# Minibinder variants against a Micromonosporaceae plasmid activator

The site on the plasmid replication, integration and excision activator from Micromonosporaceae poses a problem of mixed chemistry. Aliphatic and aromatic side chains lie among basic residues and exposed loop backbone, so a binder has to cover nonpolar surface while accommodating groups that normally face water.

Target sequence: MVPLTLKVPVPFDYVFPAGVLCLGVEAAVDFDRRNEPDSQVRDKETGERVWVVRVLDLDPAAGKFGRTTEVKVKICAPQQPVPPASAVPGYPPAIEFDGLTLTPYVDSQRCKGAGSCKARMAYSLRATSIRPAVVGAAA

Starting minibinder, 93 residues: GGGGKKKEEEENRRMTEEFLQDLRFMSRVLLPQLRAIMRRYSARERRRAAARGRRAYRRAARRIRRAKSNHERIRIFQRFLRFFERLLKKYAQ

The two are predicted to dock like this:
Amino acid sequence: MVPLTLKVPVPFDYVFPAGVLCLGVEAAVDFDRRNEPDSQVRDKETGERVWVVRVLDLDPAAGKFGRTTEVKVKICAPQQPVPPASAVPGYPPAIEFDGLTLTPYVDSQRCKGAGSCKARMAYSLRATSIRPAVVGAAA
Amino acid sequence: GGGGKKKEEEENRRMTEEFLQDLRFMSRVLLPQLRAIMRRYSARERRRAAARGRRAYRRAARRIRRAKSNHERIRIFQRFLRFFERLLKKYAQ
Repeated sequence: MVPLTLKVPVPFDYVFPAGVLCLGVEAAVDFDRRNEPDSQVRDKETGERVWVVRVLDLDPAAGKFGRTTEVKVKICAPQQPVPPASAVPGYPPAIEFDGLTLTPYVDSQRCKGAGSCKARMAYSLRATSIRPAVVGAAA
Repeated sequence: GGGGKKKEEEENRRMTEEFLQDLRFMSRVLLPQLRAIMRRYSARERRRAAARGRRAYRRAARRIRRAKSNHERIRIFQRFLRFFERLLKKYAQ
């Protein structure tokens, strides 16, 4: 079992071809240290604070069955990323991510043992920053 | 036992399809990245690298279809990812 070190820079459009809406930004909290004054997770390489950006994936295939897909993207930054103002009051803003990277890993949660393993590949996402979505047709 | 075997075959087919979808997704991400890195190389070298990437994808897909367990499918997929990582690193230098 050799660990994967693959960290793949990916274009935003290949991961999110339909775009995303920002549902919120929050500190990534280390649950075991939640009662301490500074409980936010820090990146082990840079020491920067880790933030979680929750987004709604607008891919029609995900919503085709009456449900939407919520995805988490981590950003390491000294200050909380601030999403842009929404173009429509009361609705989440459309955003994109700069510096998006994807890390494949093995999800073993559904593995029952040697003979009945339903392990699958999963993907964690990181970005360097948020930007407003580029809207080509609305203007 | 016919019911048990049919259920196992259906489960194997479903798991195979999921891994093939994952392989397709990663190929869609990795092949364009290889092409971008290769922009400064000759047309011959670009075609050669692209062909190596496509062959790796087809080989992994074939092996995933033959696999009889997810443990095998994971090993095949990880091998594909490591091969592609080496390919990208080779040409990024």

All structures and outcomes here were predicted computationally, and real binding may differ. Each round made one or more substitutions in the reference, the best design up to that point. The starting design, which met the target through helices 1 and 3, was the first reference.

## The contact faces of helices 1 and 3

Round 1 made R28→L in helix 1, and predicted binding was essentially unchanged. The arginine had only grazed target Y14, and the leucine found no lasting partner, so there was probably little to lose. The reference kept R28.

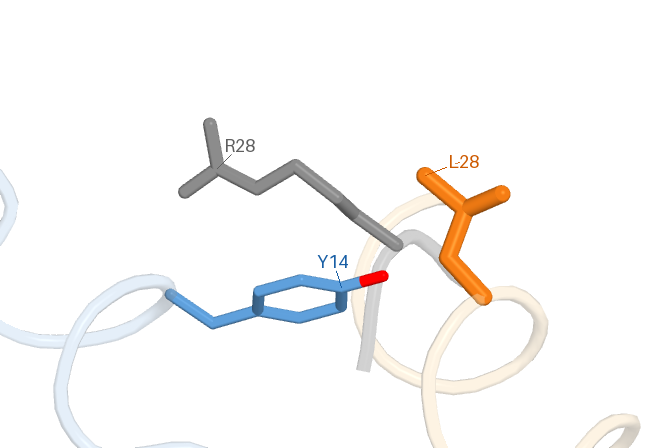
R28→L beside target Y14, with the old side chain in gray, the new one in orange and the target in blue. Throughout, dashed lines are the polar contacts of just the one model drawn; some don't hold up in repeat predictions, and the text doesn't count them.

In round 2, N70→Q + E85→Y in helix 3 was predicted to diminish binding and was dropped. Binder N70 had hydrogen-bonded to the backbone of target C117 and A119, whereas the longer glutamine touched both but bonded only to A119. The tyrosine stayed against target L6 but lacked the glutamate's hydrogen bond to target T5. Either loss could have mattered, despite a new contact between binder M26 and target P104.

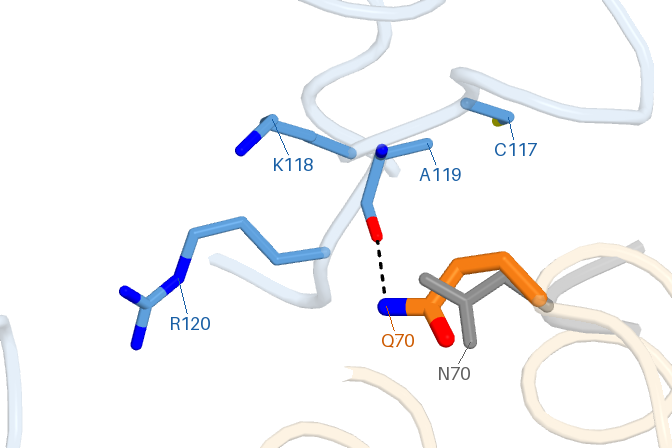
N70→Q with target C117, K118, A119 and R120.

The predicted effect of I74→D in round 3 was strongly negative, and I74 stayed. This helix 3 isoleucine had rested against target V106 and A119. With aspartate, the binder could not be placed reliably, plausibly because a charge is costly to bury against nonpolar side chains.

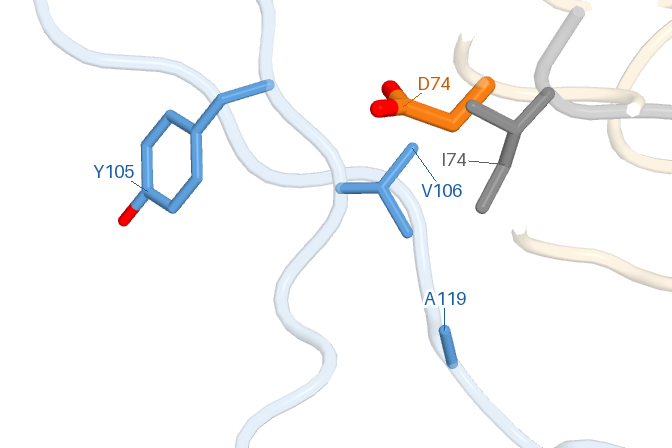
I74→D near target Y105, V106 and A119.

Round 4 combined Q33→M + R82→V, giving a variant that was predicted to bind worse and was set aside. In helix 1, methionine lay against target V8 and P9 but could not reproduce the glutamine's hydrogen bond to the P9 backbone. In helix 3, valine touched target V2, as arginine had. The lost bond was a possible cause, though the two substitutions were not separated.

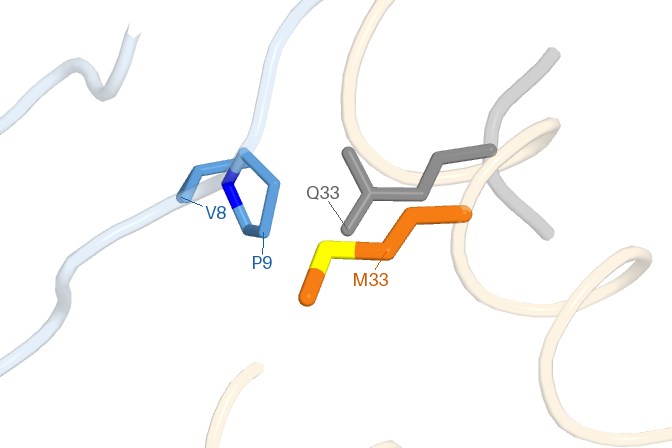
Q33→M beside target V8 and P9.

D22→V, in round 5, was expected to hurt greatly and was not kept. The helix 1 aspartate had both leaned on and hydrogen-bonded to target Y123, a strand residue. Valine's side chain cannot accept a hydrogen bond, which may be why no dependable arrangement of the complex emerged.

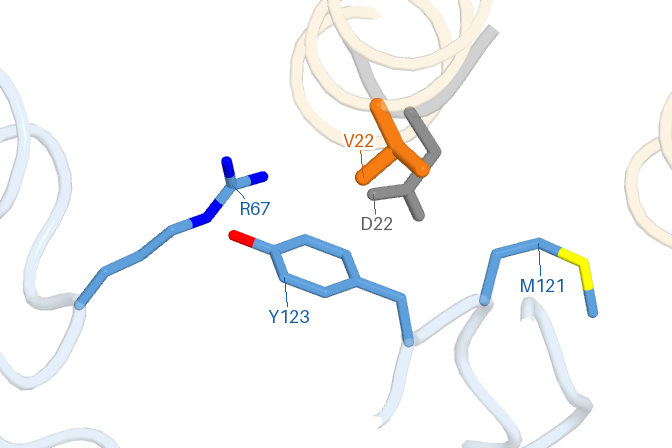
D22→V with target R67, M121 and Y123.

## The target's N-terminal segment

Round 6 tried R35→F + R82→M, with a neutral predicted effect. Neither residue at binder position 35, in helix 1, engaged the target consistently, and methionine at 82 only brushed target V2, where arginine had made fuller contact. That contact appeared to count for little, and the reference stood.

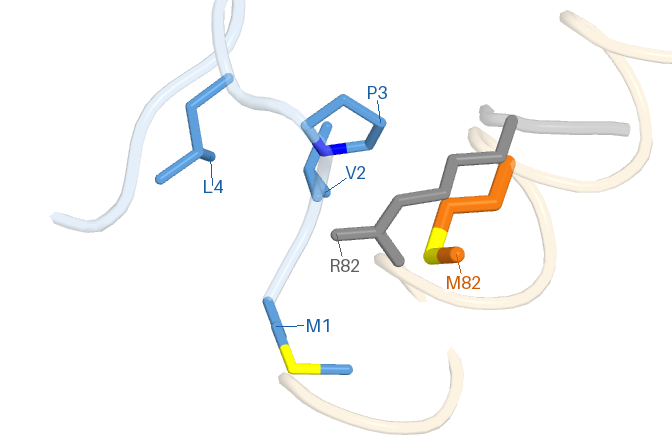
R82→M alongside target M1, V2, P3 and L4.

Q78→M in round 7 was predicted to boost binding and entered the reference. The helix 3 glutamine had scarcely reached target L4 and V106, while methionine settled against both, as well as target M1 and M121. A flexible nonpolar chain probably suited this hydrophobic patch better than an amide. In helix 1, binder F25 and R28 also gained contact with target Y14, including a backbone hydrogen bond from F25.

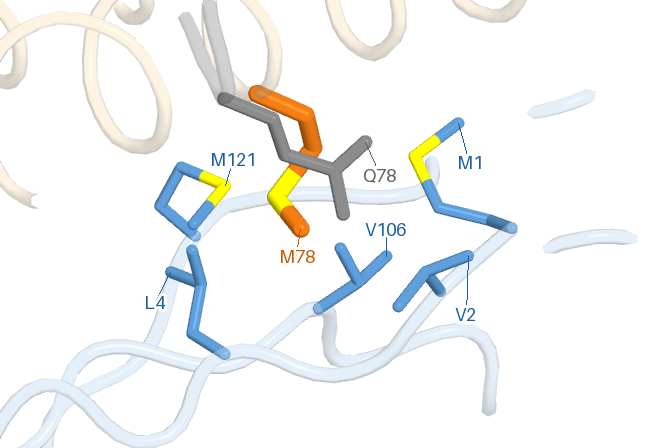
Q78→M among target M1, V2, L4, V106 and M121.

Round 8, E85→Q, was expected neither to help nor to hurt, so E85 remained. Glutamate had hydrogen-bonded to both the side chain and backbone of target T5. Glutamine kept the side-chain bond and the contact with target L6, suggesting that the charge was dispensable.

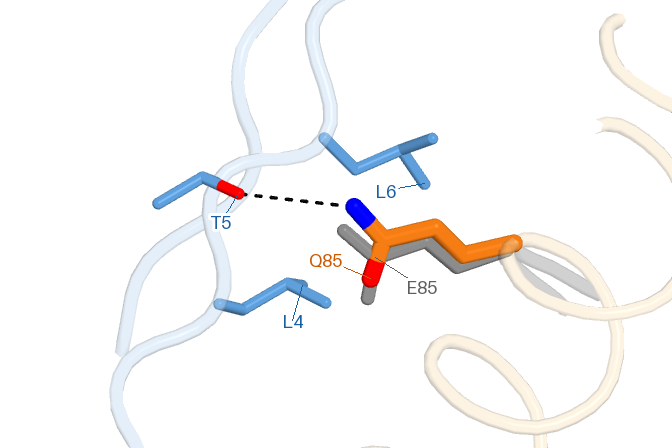
E85→Q next to target L4, T5 and L6.

## The surfaces around target Y14 and M121

For P32→W in round 9, the predicted effect was positive, and tryptophan was carried forward. In the reference, this helix 1 proline had no persistent contact with the target. The indole spread across target P9, V10, P11 and Y14, where proline and tyrosine rings offer good surfaces for an aromatic group. The added coverage probably contributed, and removing a proline may also have steadied the helix.

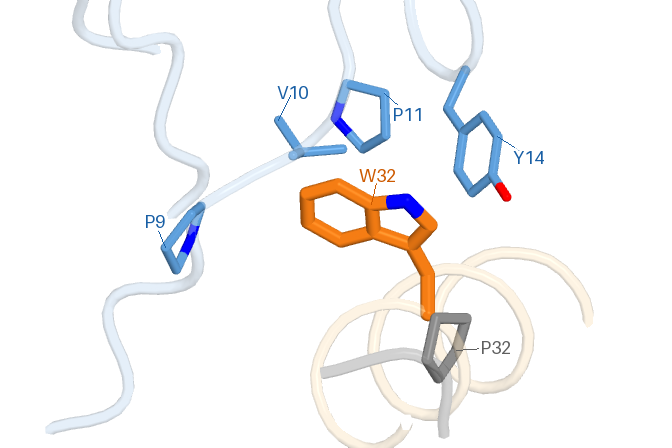
P32→W with target P9, V10, P11 and Y14.

Predicted binding held level with F77→H in round 10, and F77 was retained. Both rings lay against target M121 from helix 3, so a smaller, more polar ring seemed adequate. Added contacts, from binder F25 to target V15 and Y123 and from binder I74 to target M121, brought no net advantage.

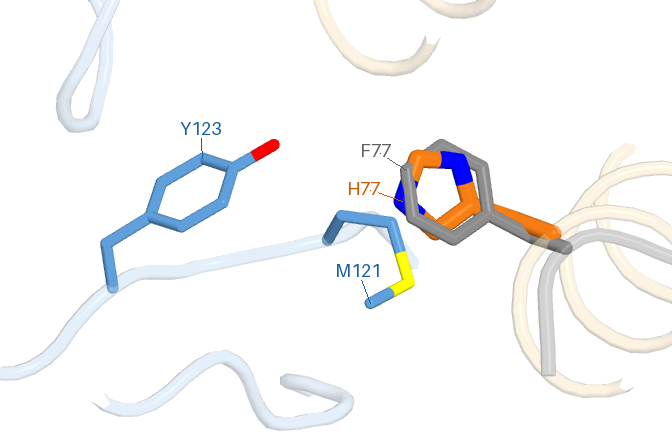
F77→H near target M121 and Y123.

Round 11 introduced W32→Y, which was predicted to bind about as well as the reference and did not replace it. Tyrosine covered target P11 and Y14 but no longer reached P9 or V10, while binder M78 picked up target M1 and V106. A single ring was apparently enough.

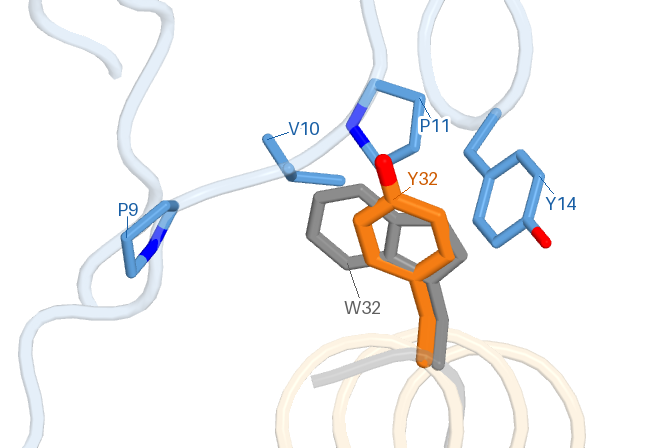
W32→Y beside target P9, V10, P11 and Y14.

F25→Y, in round 12, was expected to hurt and was discarded. The helix 1 phenylalanine had sat among target Y14, F65 and L102, of which tyrosine kept only L102. Binder W32 also lost target Y14, although binder V29 gained it and M78 reached target V106. The added hydroxyl may have fitted poorly in this nonpolar cluster and shifted the ring.

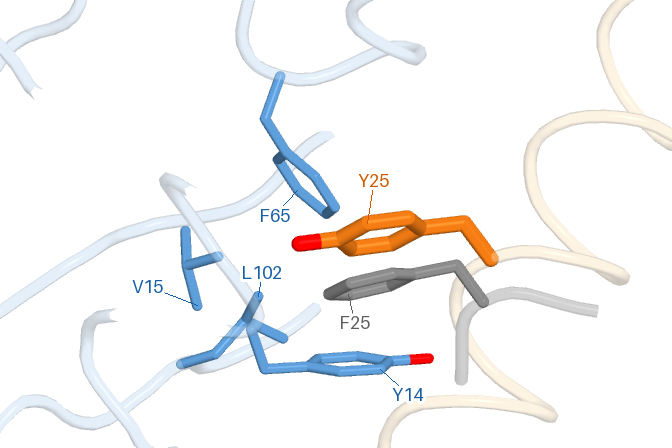
F25→Y among target Y14, V15, F65 and L102.

In round 13, R28→K made no appreciable difference to predicted binding, and arginine stayed. By then R28 rested against target Y14, and lysine, also long and positively charged, did the same.

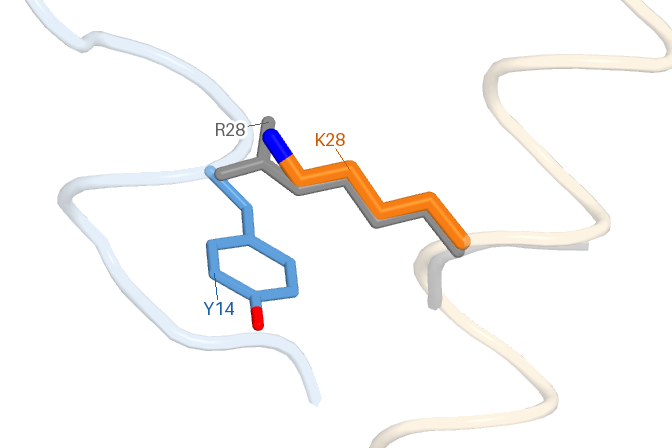
R28→K next to target Y14.

The predicted effect of W32→F in round 14 was neutral, leaving W32 in the reference. Like tyrosine, phenylalanine held target P11 and Y14 and gave up P9 and V10. Elsewhere, binder L30 gained target L6 and binder M78 gained target V106. The similar results for all three aromatics suggested that the contacts they shared mattered more than ring size.

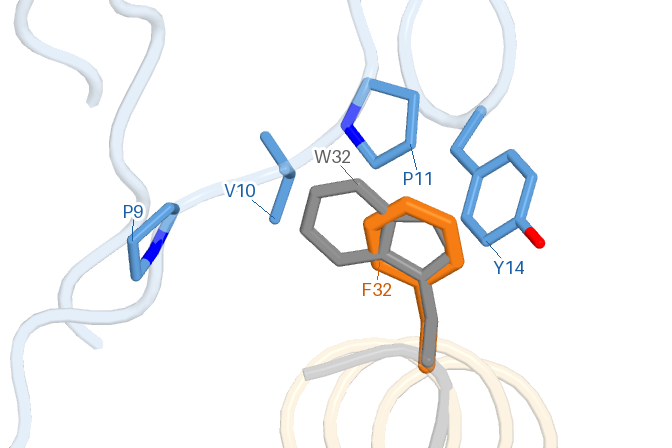
W32→F with target P9, V10, P11 and Y14.

## The target's strands and flanking loops

Round 15 paired I74→E + M78→I, which was predicted to diminish binding and was not adopted. Glutamate kept the isoleucine's contact with target V106 but lost A119. Binder M78 touched only target L4 in this reference, and its replacement touched V106 instead. The salt bridge from binder E18 to target R120 disappeared, while binder F25 gained target Y123. A charge on nonpolar surface was a plausible cause, but the change at 78 could have contributed.

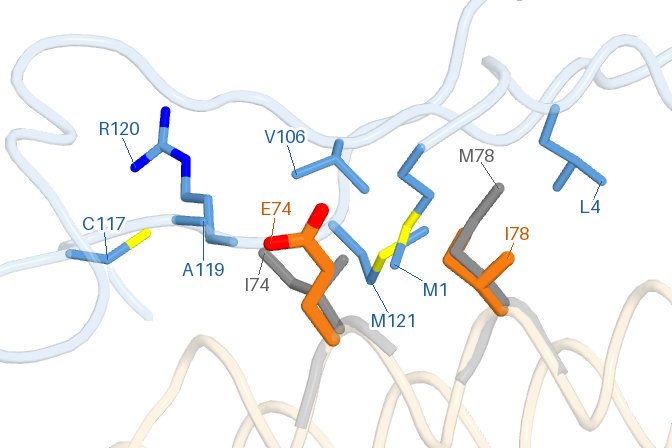
I74→E + M78→I with target L4, V106, A119, R120 and M121.

Round 16 applied I74→D to the updated reference, and the variant was predicted to bind far worse. Aspartate reached target V106 but not A119, and the hydrogen bond between binder D22 and target Y123 was lost. As in the other rounds at this position, an acid seemed to disturb the interface beyond its immediate neighbors. Isoleucine was kept.

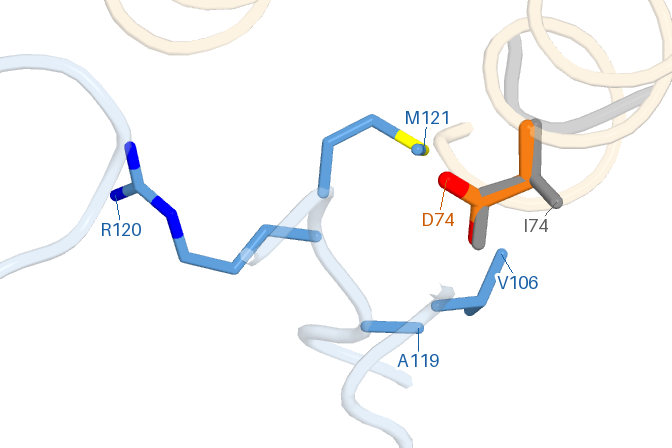
I74→D near target V106, A119, R120 and M121.

With E85→H in round 17, predicted binding hardly moved, and the reference was unchanged. Glutamate here simply lay against target L6, and histidine did likewise, which may explain the tie. Binder R82 additionally reached target L4.

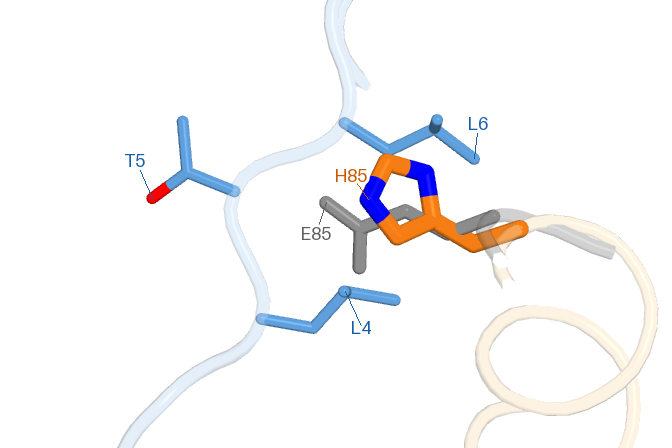
E85→H alongside target L4, T5 and L6.

D22→A in round 18 was predicted to diminish binding sharply, so D22 remained. In this reference, aspartate formed a salt bridge with target R67 as well as its hydrogen bond and contact with target Y123. Alanine merely skimmed target M121 and Y123. Binder W32 also lost target P9, while binder F19 gained target R120. Together with the valine result, this pointed to the carboxylate as a polar anchor.

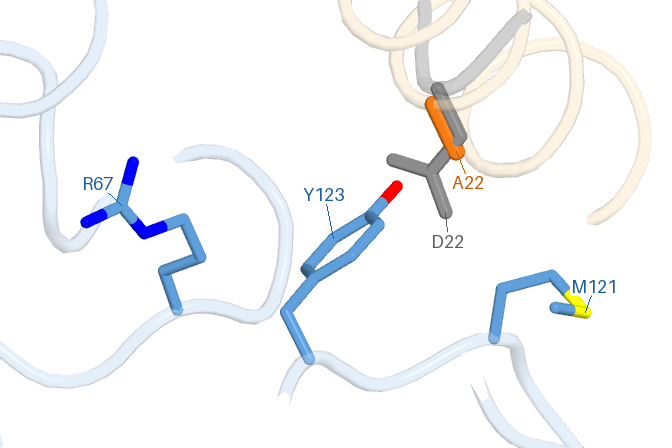
D22→A with target R67, M121 and Y123.

Round 19 made Q33→N + E85→Q, which was expected to help, and the variant became the reference. Binder Q33 had by then only been touching target P9, whereas the shorter asparagine hydrogen-bonded to its backbone. Binder Q85 bonded to the backbone of target T5 and stayed against L6. Binder M78 gained target V106, while binder V29 and L30 lost target V8. Since E85→Q alone had been neutral in an earlier reference, N33 or the combination may have been responsible, but Q33→N was never tested alone.

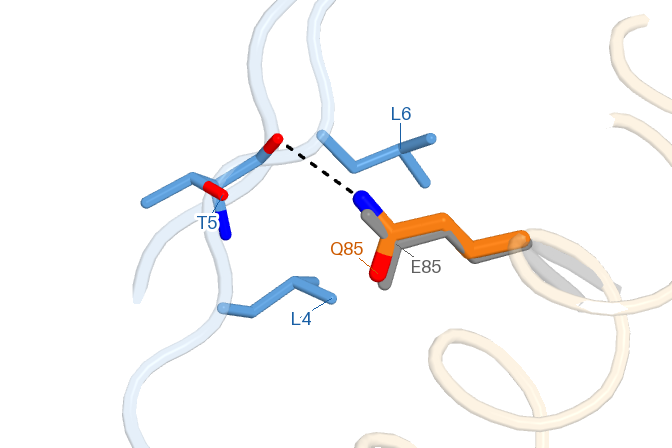
E85→Q beside target L4, T5 and L6.

## The whole interface

The best design overall came from round 19. It carried P32→W + Q33→N + Q78→M + E85→Q and was predicted to bind far better than the start, with a confidently modelled interface.

Final sequence: GGGGKKKEEEENRRMTEEFLQDLRFMSRVLLWNLRAIMRRYSARERRRAAARGRRAYRRAARRIRRAKSNHERIRIFMRFLRFFQRLLKKYAQ

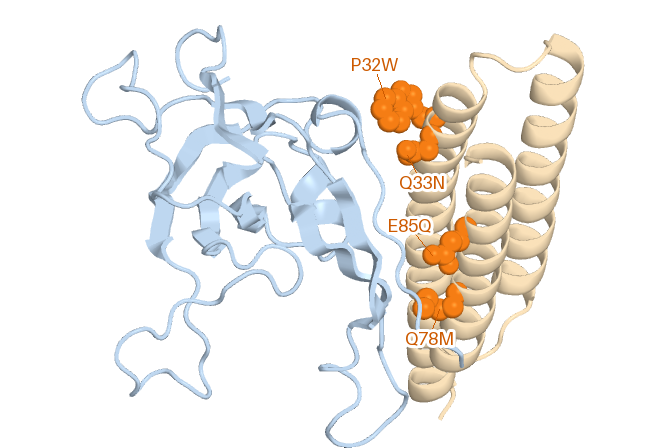
The final complex, with the target in pale blue, the binder in pale orange and side chains that differ from the start as orange spheres.

The predictions favored a nonpolar face on binder helix 3, with isoleucine at 74 against target V106 and A119 and methionine at 78 against target L4, V106 and M121. On helix 1, they favored phenylalanine at 25 and any of tryptophan, tyrosine or phenylalanine at 32, over target P11 and Y14. Binder M26, V29 and L81 added nonpolar contacts, and binder E11 and E18 formed salt bridges with target K118 and R120 respectively, but none of these positions was varied.

Among polar groups, the clearest predicted preference was for aspartate at binder position 22, facing target R67 and Y123. Asparagine at 33 and glutamine at 85, both bonding to target loop backbone, were favored as a pair. Binder positions 28, 35, 77, 82 and 85 tolerated at least some changes. The predictions argued against an added hydroxyl at 25, and most strongly against aspartate at 74 or a small nonpolar side chain at 22.